The binder, a 64-residue helical minibinder, covered a mostly helical surface of Salmolysin. At its centre lay a methionine-rich patch, flanked by a helix bearing charged side chains and by a stretch of small residues, including alanine, serine, threonine and cysteine.

Target sequence: MKREDTIGFNIRSIDNMLMRKAMAMSDEESGKNGMMPVMQGWIMGYLYDHKEEEIFQRDIEAQFYIARSTVTCLVKQMEQKGYIARVAVERDCRLKRLCLLEKGEEIHKRFLQNIEKVEEEIREGVSEEELQTFLKVAVKIRNNLEELQYCSGKCSRRVNYPRPKGHGLVTAQSY

Starting binder sequence: SEEAEQDRLVEIFADDLKEIAKALSSEDAKEAMESFFELIEGKLDAKALEKLRKIAEDLLKRFQ

Predicted complex (target, then binder):
Amino acid sequence: MKREDTIGFNIRSIDNMLMRKAMAMSDEESGKNGMMPVMQGWIMGYLYDHKEEEIFQRDIEAQFYIARSTVTCLVKQMEQKGYIARVAVERDCRLKRLCLLEKGEEIHKRFLQNIEKVEEEIREGVSEEELQTFLKVAVKIRNNLEELQYCSGKCSRRVNYPRPKGHGLVTAQSY
Amino acid sequence: SEEAEQDRLVEIFADDLKEIAKALSSEDAKEAMESFFELIEGKLDAKALEKLRKIAEDLLKRFQ
Repeated sequence: MKREDTIGFNIRSIDNMLMRKAMAMSDEESGKNGMMPVMQGWIMGYLYDHKEEEIFQRDIEAQFYIARSTVTCLVKQMEQKGYIARVAVERDCRLKRLCLLEKGEEIHKRFLQNIEKVEEEIREGVSEEELQTFLKVAVKIRNNLEELQYCSGKCSRRVNYPRPKGHGLVTAQSY
Repeated sequence: SEEAEQDRLVEIFADDLKEIAKALSSEDAKEAMESFFELIEGKLDAKALEKLRKIAEDLLKRFQ
């Protein structure tokens, strides 16, 4: 089997191109290049899409498969930049939900326009049937990889991340 | 060139590592850096990855 005919090669190739696109878009908005600003963008988008829900740091860990300490770093930086705030929940003041602030929402809305344009461009020549098939196949591949990680001995069985349904692909949707 | 792109990525990711080292205690920074490497290691060739891991080690020593 040729390397270019493997799932791994094709996913890595596409991901590398999308990552460069995401870093370029983040650089234009923040003036900083790198993966940390891109991940902050993922969190802002998630909070924007889930305004009606109480979102906690542990939900970010689960949604993006990112270690707790990395999410702590991102959240501290976003707080310092005024993108988000940690707000006490009325029922329990020890619980702090993540709240997207006006500055963060503004940045995300500008970023969203660029994402929508890129999405239109990469869908060129892809039929709706092809797209739906691709998305279904991607879910299957992701589920198979999750099972391999669980069984390989590199996956920690003691990780306290919530994993109720295997929703790991939001990262692929973030750009 | 591919070598030039790898060198550029090392510089970019080194800045990310520096931000981690500045934001966290050395224990939390070490854990966060290992998670960061899991995210980006597939993007780098072996030479570039070795350079970046050396930078991470030096950063952890500086910010202890």

All structures and binding effects described here were computed, not measured.

In the starting model, binder F13, I20, F36 and L39 rested on the patch formed by target M35, M36 and M39, while binder D16 hydrogen-bonded to the backbone of M35 and M36. Each variant was built on the best design so far, called the reference, and compared with it.

## Variant 1: D16E+E31A+A32G

With D16E+E31A+A32G, predicted binding was essentially unchanged, and the start remained the reference. The longer binder E16 kept both hydrogen bonds to the target's M35 and M36 backbone, and binder E31 had only grazed the surface. Binder G32 lost its contacts with target T70, while binder F36 gained one with M36, so small changes may have cancelled.

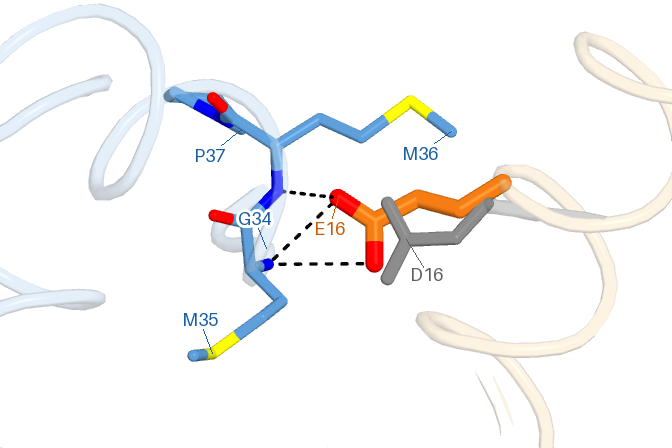
D16E beside target G34, M35, M36 and P37, with the old side chain gray, the new one orange and target residues blue. These views use one predicted model apiece and draw its polar contacts as dashes; the discussion ignores those that don't recur across predictions.

## Variant 2: A23T+F36Y+K43F

A23T+F36Y+K43F gave higher predicted affinity and became the reference. Binder T23 reached target K76 as well as C73, and binder Y36 lay against M35 and M36 instead of M35 and M39. Binder position 43 traded a salt bridge with target D15 for broader packing across N16, M19 and R20. Wider coverage may have outweighed the contacts lost elsewhere, but no single edit could be credited.

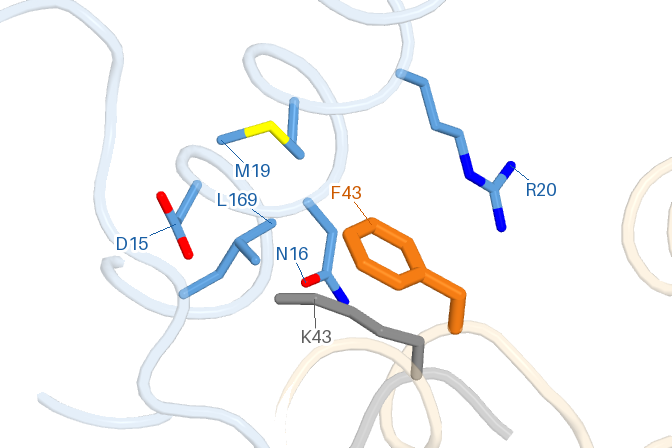
K43F with target D15, N16, M19 and R20.

## Variant 3: D15Y+D28Y+E38A

Predicted binding was reduced by D15Y+D28Y+E38A, which was discarded. Of the three binder residues, only D28 had sat firmly against the target, at S69. A tyrosine may have been too bulky there, but the variant could not be placed reliably, so the cause stayed open.

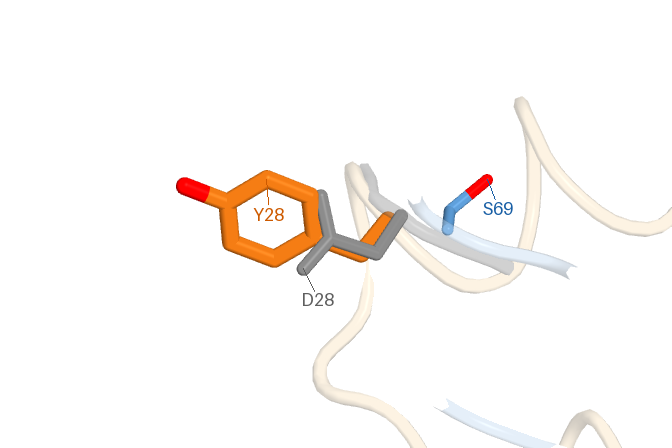
D28Y with target S69.

## Variant 4: E38R

E38R alone led to much lower predicted affinity and was not kept. Binder E38 had only brushed target R157, and the variant had no dependable bound structure. Repulsion between the two arginines was plausible, though so faint a contact hardly explained so large a loss.

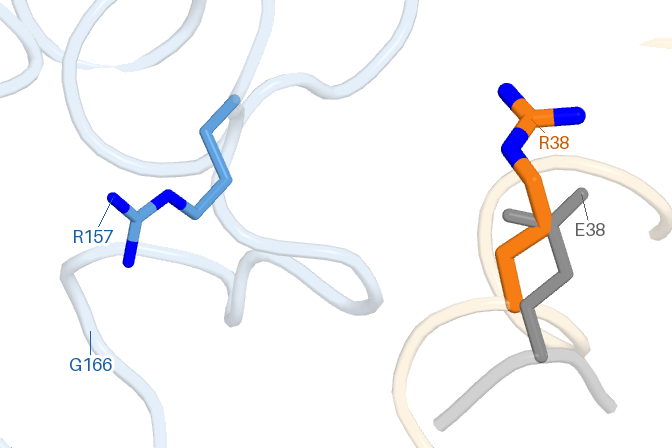
E38R with target R157 and G166.

## Variant 5: L24F

Predicted affinity was lower with L24F, so the leucine stayed. From a binder loop, L24 had nestled against target S69, T72 and C73, whereas the variant's placement was uncertain. A rigid aromatic ring probably fitted this spot less well than a smaller, branched side chain.

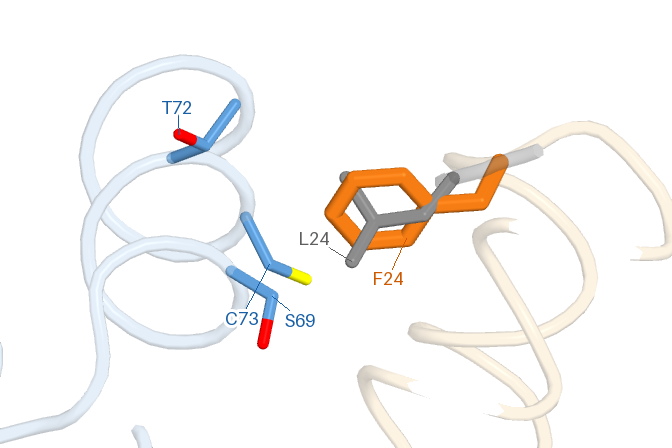
L24F with target S69, T72 and C73.

## Variant 6: I20G

I20G reduced predicted binding and was dropped. Binder I20 had leaned on target C73, and no convincing complex emerged without it. Glycine removes a hydrophobic side chain and tends to destabilize helices, either of which could account for the loss.

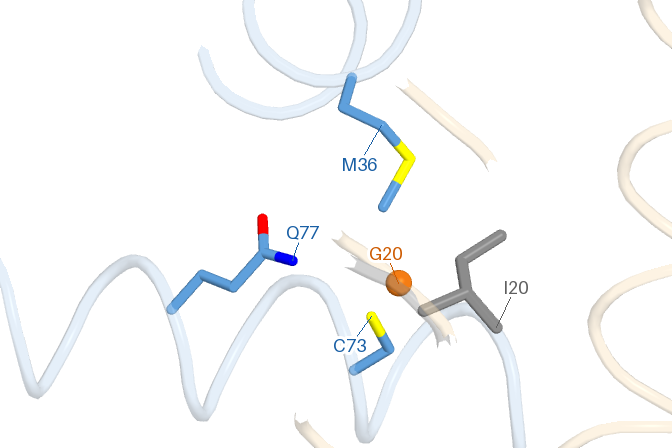
I20G with target M36, C73 and Q77.

## Variant 7: S35D

S35D improved predicted binding and was carried forward. Binder S35 had scarcely reached target A67 and T70. The aspartate hydrogen-bonded to T70 and the A67 backbone and packed against I66, A67 and K165, while binder E31 also settled onto A67. This single edit suggested that a carboxylate, which reaches farther than serine and offers two acceptor oxygens, suited the hydrogen-bond donors here.

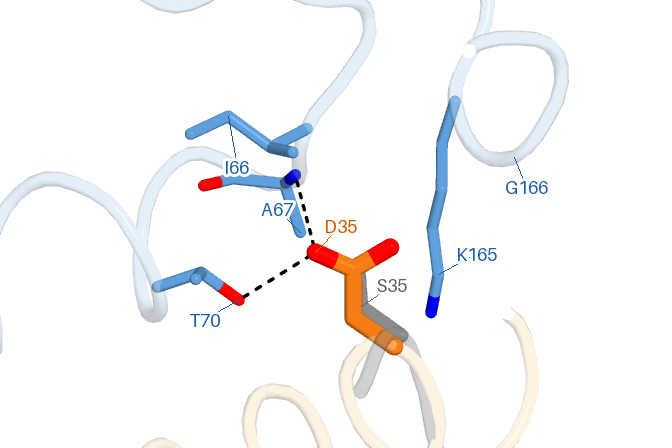
S35D with target I66, A67, T70 and K165.

## Variant 8: E31Q+F43S

After E31Q+F43S, predicted affinity was far lower, and the reference stood. Binder E31 had by now been hydrogen-bonding to both the backbone and side chain of target S69, and binder F43 had covered N16, M19, R20, M23 and M35. The variant gave no trustworthy arrangement, and losing the charge, the ring or both may have been responsible.

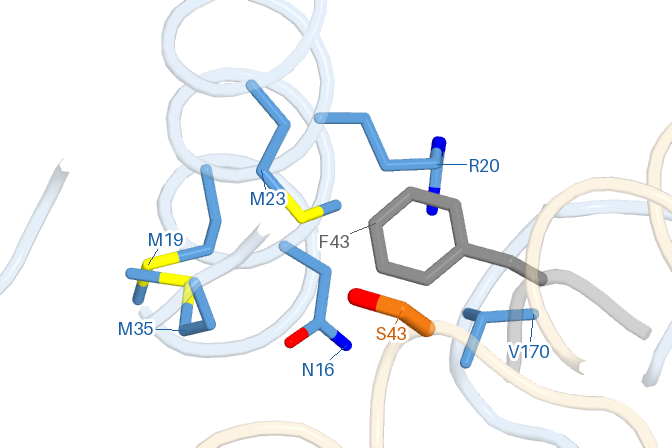
F43S with target N16, M19, R20, M23 and M35.

## Variant 9: E38R+E41A

E38R+E41A produced higher predicted affinity and became the reference. Binder R38 hydrogen-bonded to the backbone of target Y65, where the glutamate had merely skimmed G166. Binder D15 gained a contact with target K32, and binder position 41 made no lasting contact before or after.

E38R alone had been strongly unfavorable in variant 4. Both S35D and E41A were now present, and either may have helped accommodate the arginine. An edit's effect can depend on its neighbors.

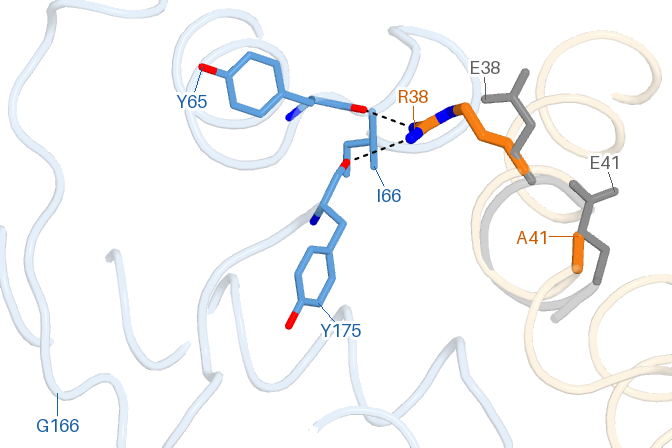
E38R+E41A with target Y65, I66, G166 and Y175.

## Variant 10: L9F+I40S

Predicted binding was greatly reduced with L9F+I40S, and neither edit was kept. Binder F9 spread over target R20, M23 and M35, well beyond the leucine's light touch, while binder S40 gave up the isoleucine's contact with M35. The binder shifted, and its D16 lost both hydrogen bonds to the target backbone. New contacts, including a salt bridge from binder R8 to target D27, apparently could not compensate.

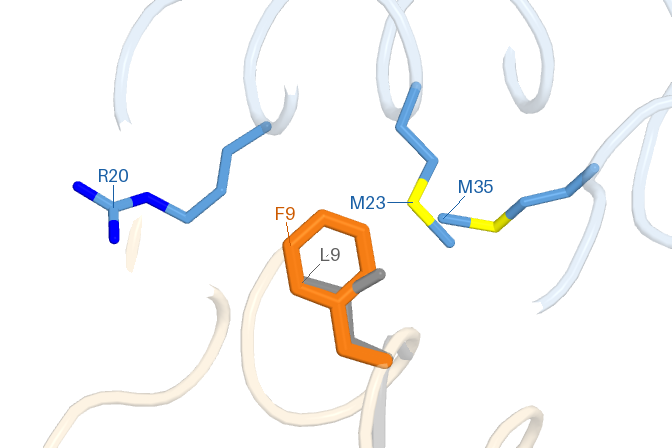
L9F with target R20, M23 and M35, the old binder laid onto the new pose.

## Variant 11: F43K

The reversion F43K left predicted binding about the same, so F43 stayed. The lysine regained its salt bridge with target D15 and still touched M19, but packing on R20 and M23 disappeared, along with a few contacts elsewhere. The two chemistries seemed comparably useful, which cautioned against crediting variant 2 to the phenylalanine.

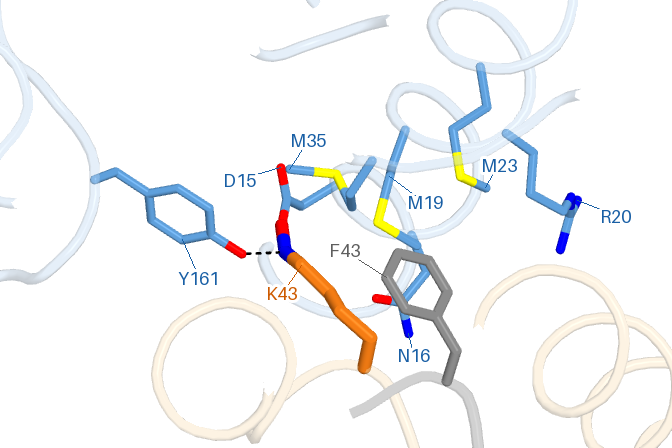
F43K with target D15, M19, R20 and M23.

## Variant 12: I12A+R62E

Predicted affinity was higher with I12A+R62E, and both edits were retained. Binder A12 still touched target N33, while binder position 62 had no stable target contact in either form. Binder F13 gained packing on target G34, binder Y36 a hydrogen bond to the M35 backbone, and the binder's F43 backbone one to R20, although binder D15 let go of K32. The smaller alanine may have allowed a closer fit, but it was not tested alone.

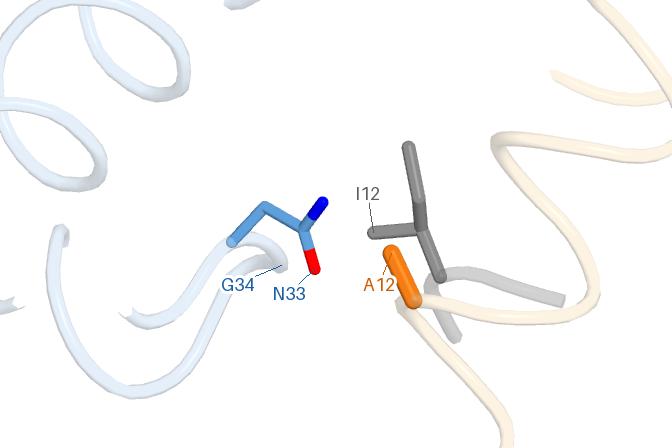
I12A with target N33 and G34.

## Variant 13: E31A+D35V

E31A+D35V sharply reduced predicted binding and was rejected. The two binder carboxylates had hydrogen-bonded to target A67, S69 and T70, which nonpolar side chains cannot do, and the variant found no well-defined position. E31A had been tolerated in variant 1, but the glutamate was barely engaged then, so the loss could not be pinned on D35V alone.

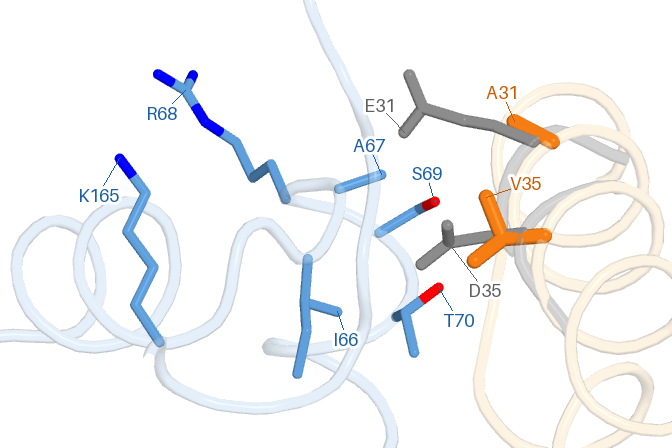
E31A+D35V with target I66, A67, S69 and T70.

## Variant 14: A12S+T23E+Y36W

A12S+T23E+Y36W had lower predicted affinity and was set aside. Binder S12 still met target N33, binder E23 exchanged packing on K76 for hydrogen bonds to K76 and Q80, and binder W36 kept the methionine contacts and added T70. The tyrosine's hydrogen bond to the target M35 backbone was lost. That may have mattered, but with several contacts gained, the structure offered no clear explanation.

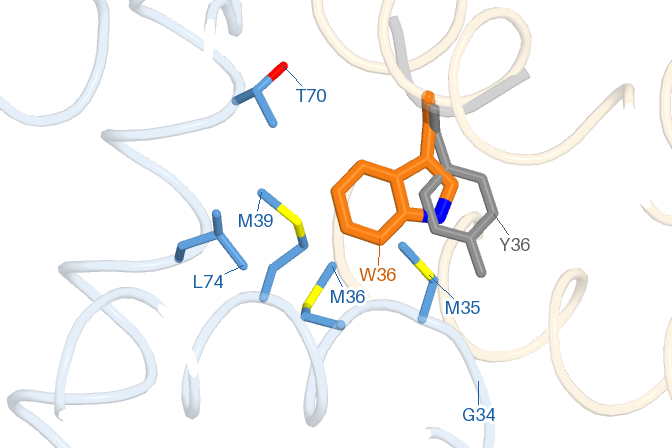
Y36W with target M35, M36, M39 and T70.

## Variant 15: F13R+D28I+A32K

With F13R+D28I+A32K, predicted affinity was much lower, and the reference was kept. Binder F13 had rested on target M23 and G34, while binder D28 and A32 had sat close enough to S69 for backbone hydrogen bonds. No reliable complex was obtained. Long, charged side chains at 13 and 32 probably suited these close contacts poorly, though D28I may also have contributed.

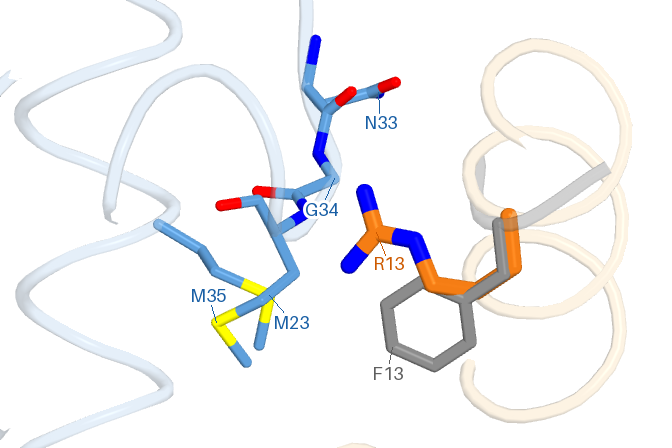
F13R with target M23, N33, G34 and M35, the variant laid onto the earlier design's pose.

## Variant 16: F37L+L39I+A48S

Predicted binding improved with F37L+L39I+A48S, making it the new reference. Binder positions 37 and 48 had no persistent target contact before or after. Binder I39 only brushed target M35, M39 and I66, where the leucine had packed against the last two, and two contacts with target S69 were lost. The contacts did not explain the gain.

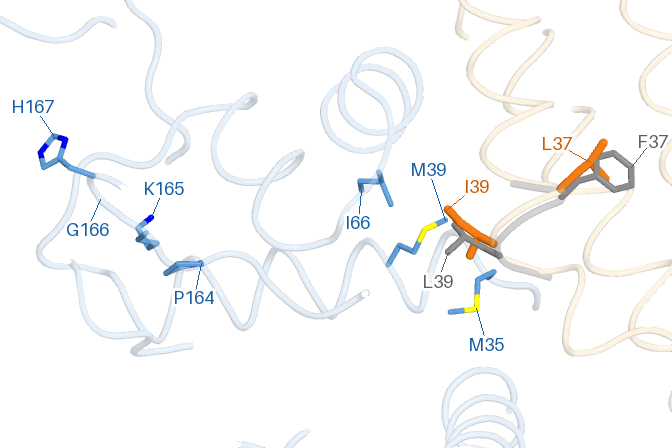
F37L+L39I with target M35, M39 and I66.

## Variant 17: F43M

F43M made little difference to predicted binding and was not adopted. The flexible methionine kept the contacts with target N16, M19 and R20 and extended to M23 and M35, while binder A12 lost N33. Touching more residues evidently brought no net benefit here.

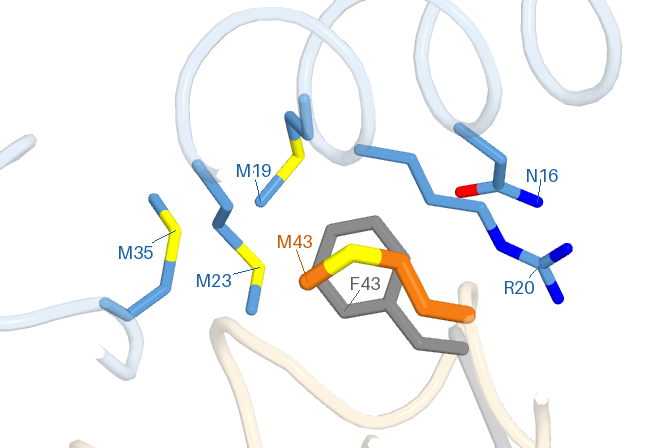
F43M with target N16, M19, R20, M23 and M35.

## Variant 18: D16V+Y36M

D16V+Y36M strongly reduced predicted binding and was discarded. Both new side chains still lay on the methionine patch, but the hydrogen bonds from binder D16 and Y36 to the target backbone were gone. As in variant 10, this suggested that the patch needed polar partners for its backbone as well as hydrophobic cover.

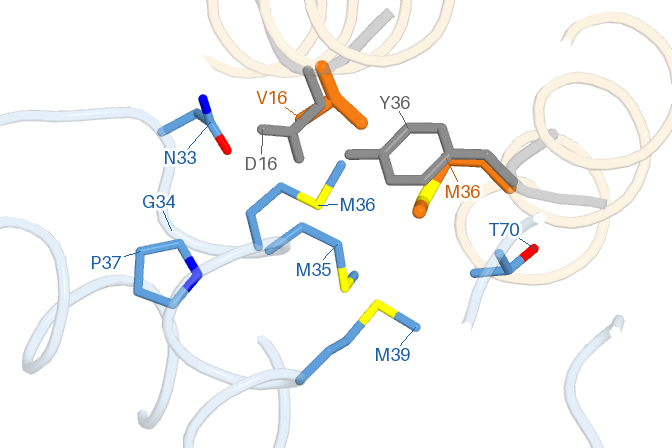
D16V+Y36M with target G34, M35, M36 and M39.

## Variant 19: T23D

Predicted affinity was lower for T23D, so the threonine remained. Binder D23 kept its contact with target C73 and hydrogen-bonded to Q77 and, through its backbone, to K76. However, it no longer packed against K76, and binder I20 lost C73. Together with T23E in variant 14, this hinted that packing was worth more here than added hydrogen bonds.

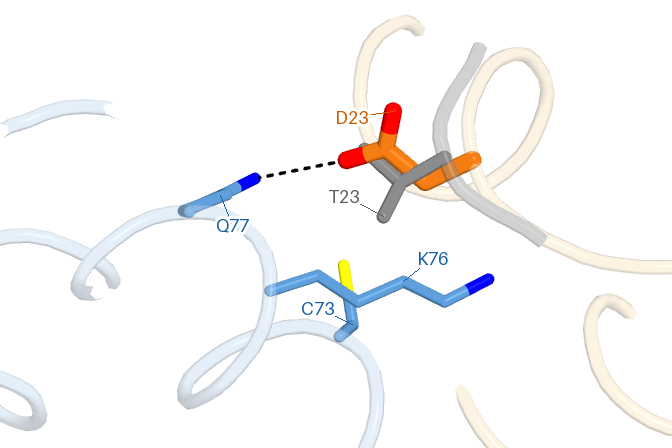
T23D with target C73, K76 and Q77.

## The final design

The best design was variant 16, with far higher predicted affinity than the start and a confidently modelled interface. It carried I12A+A23T+S35D+F36Y+F37L+E38R+L39I+E41A+K43F+A48S+R62E.

Final binder sequence: SEEAEQDRLVEAFADDLKEIAKTLSSEDAKEAMEDYLRIIAGFLDAKSLEKLRKIAEDLLKEFQ

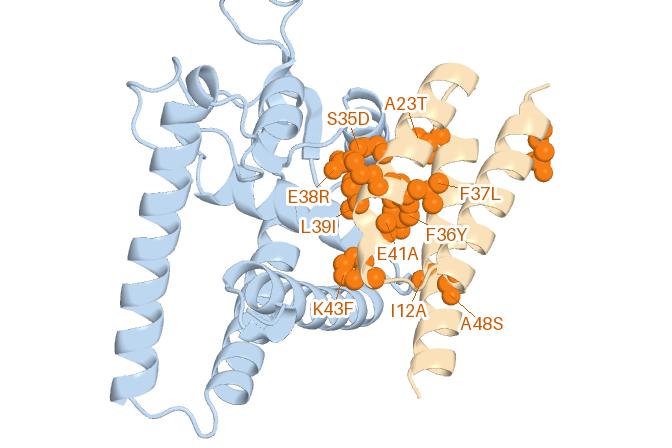
The final complex, with the target pale blue, the binder pale orange and side chains that differ from the start as orange spheres.

## What the target wanted from a binder

The predictions favored two polar anchors. At one, an acidic residue at binder position 16 and a tyrosine at 36 engaged the backbone of the target's M35–M36 segment. At the other, binder E31 and D35 bonded to target A67, S69 and T70, with D35 the only gain traced to a single edit.

Around these anchors, the models favored close packing from binder F13, I20 and I40, leucine over phenylalanine at 24, threonine over an acid at 23, and small residues at 12 and 32. Several of these preferences rested on combined edits. Binder position 43 accepted phenylalanine, methionine or lysine, while arginine at 38 was favored only alongside D35 and A41.

The changes to avoid, by these predictions, were nonpolar replacements at the anchors, glycine at 20, long charged side chains at 13 and 32, and extra contacts gained at the cost of hydrogen bonds to the target's backbone.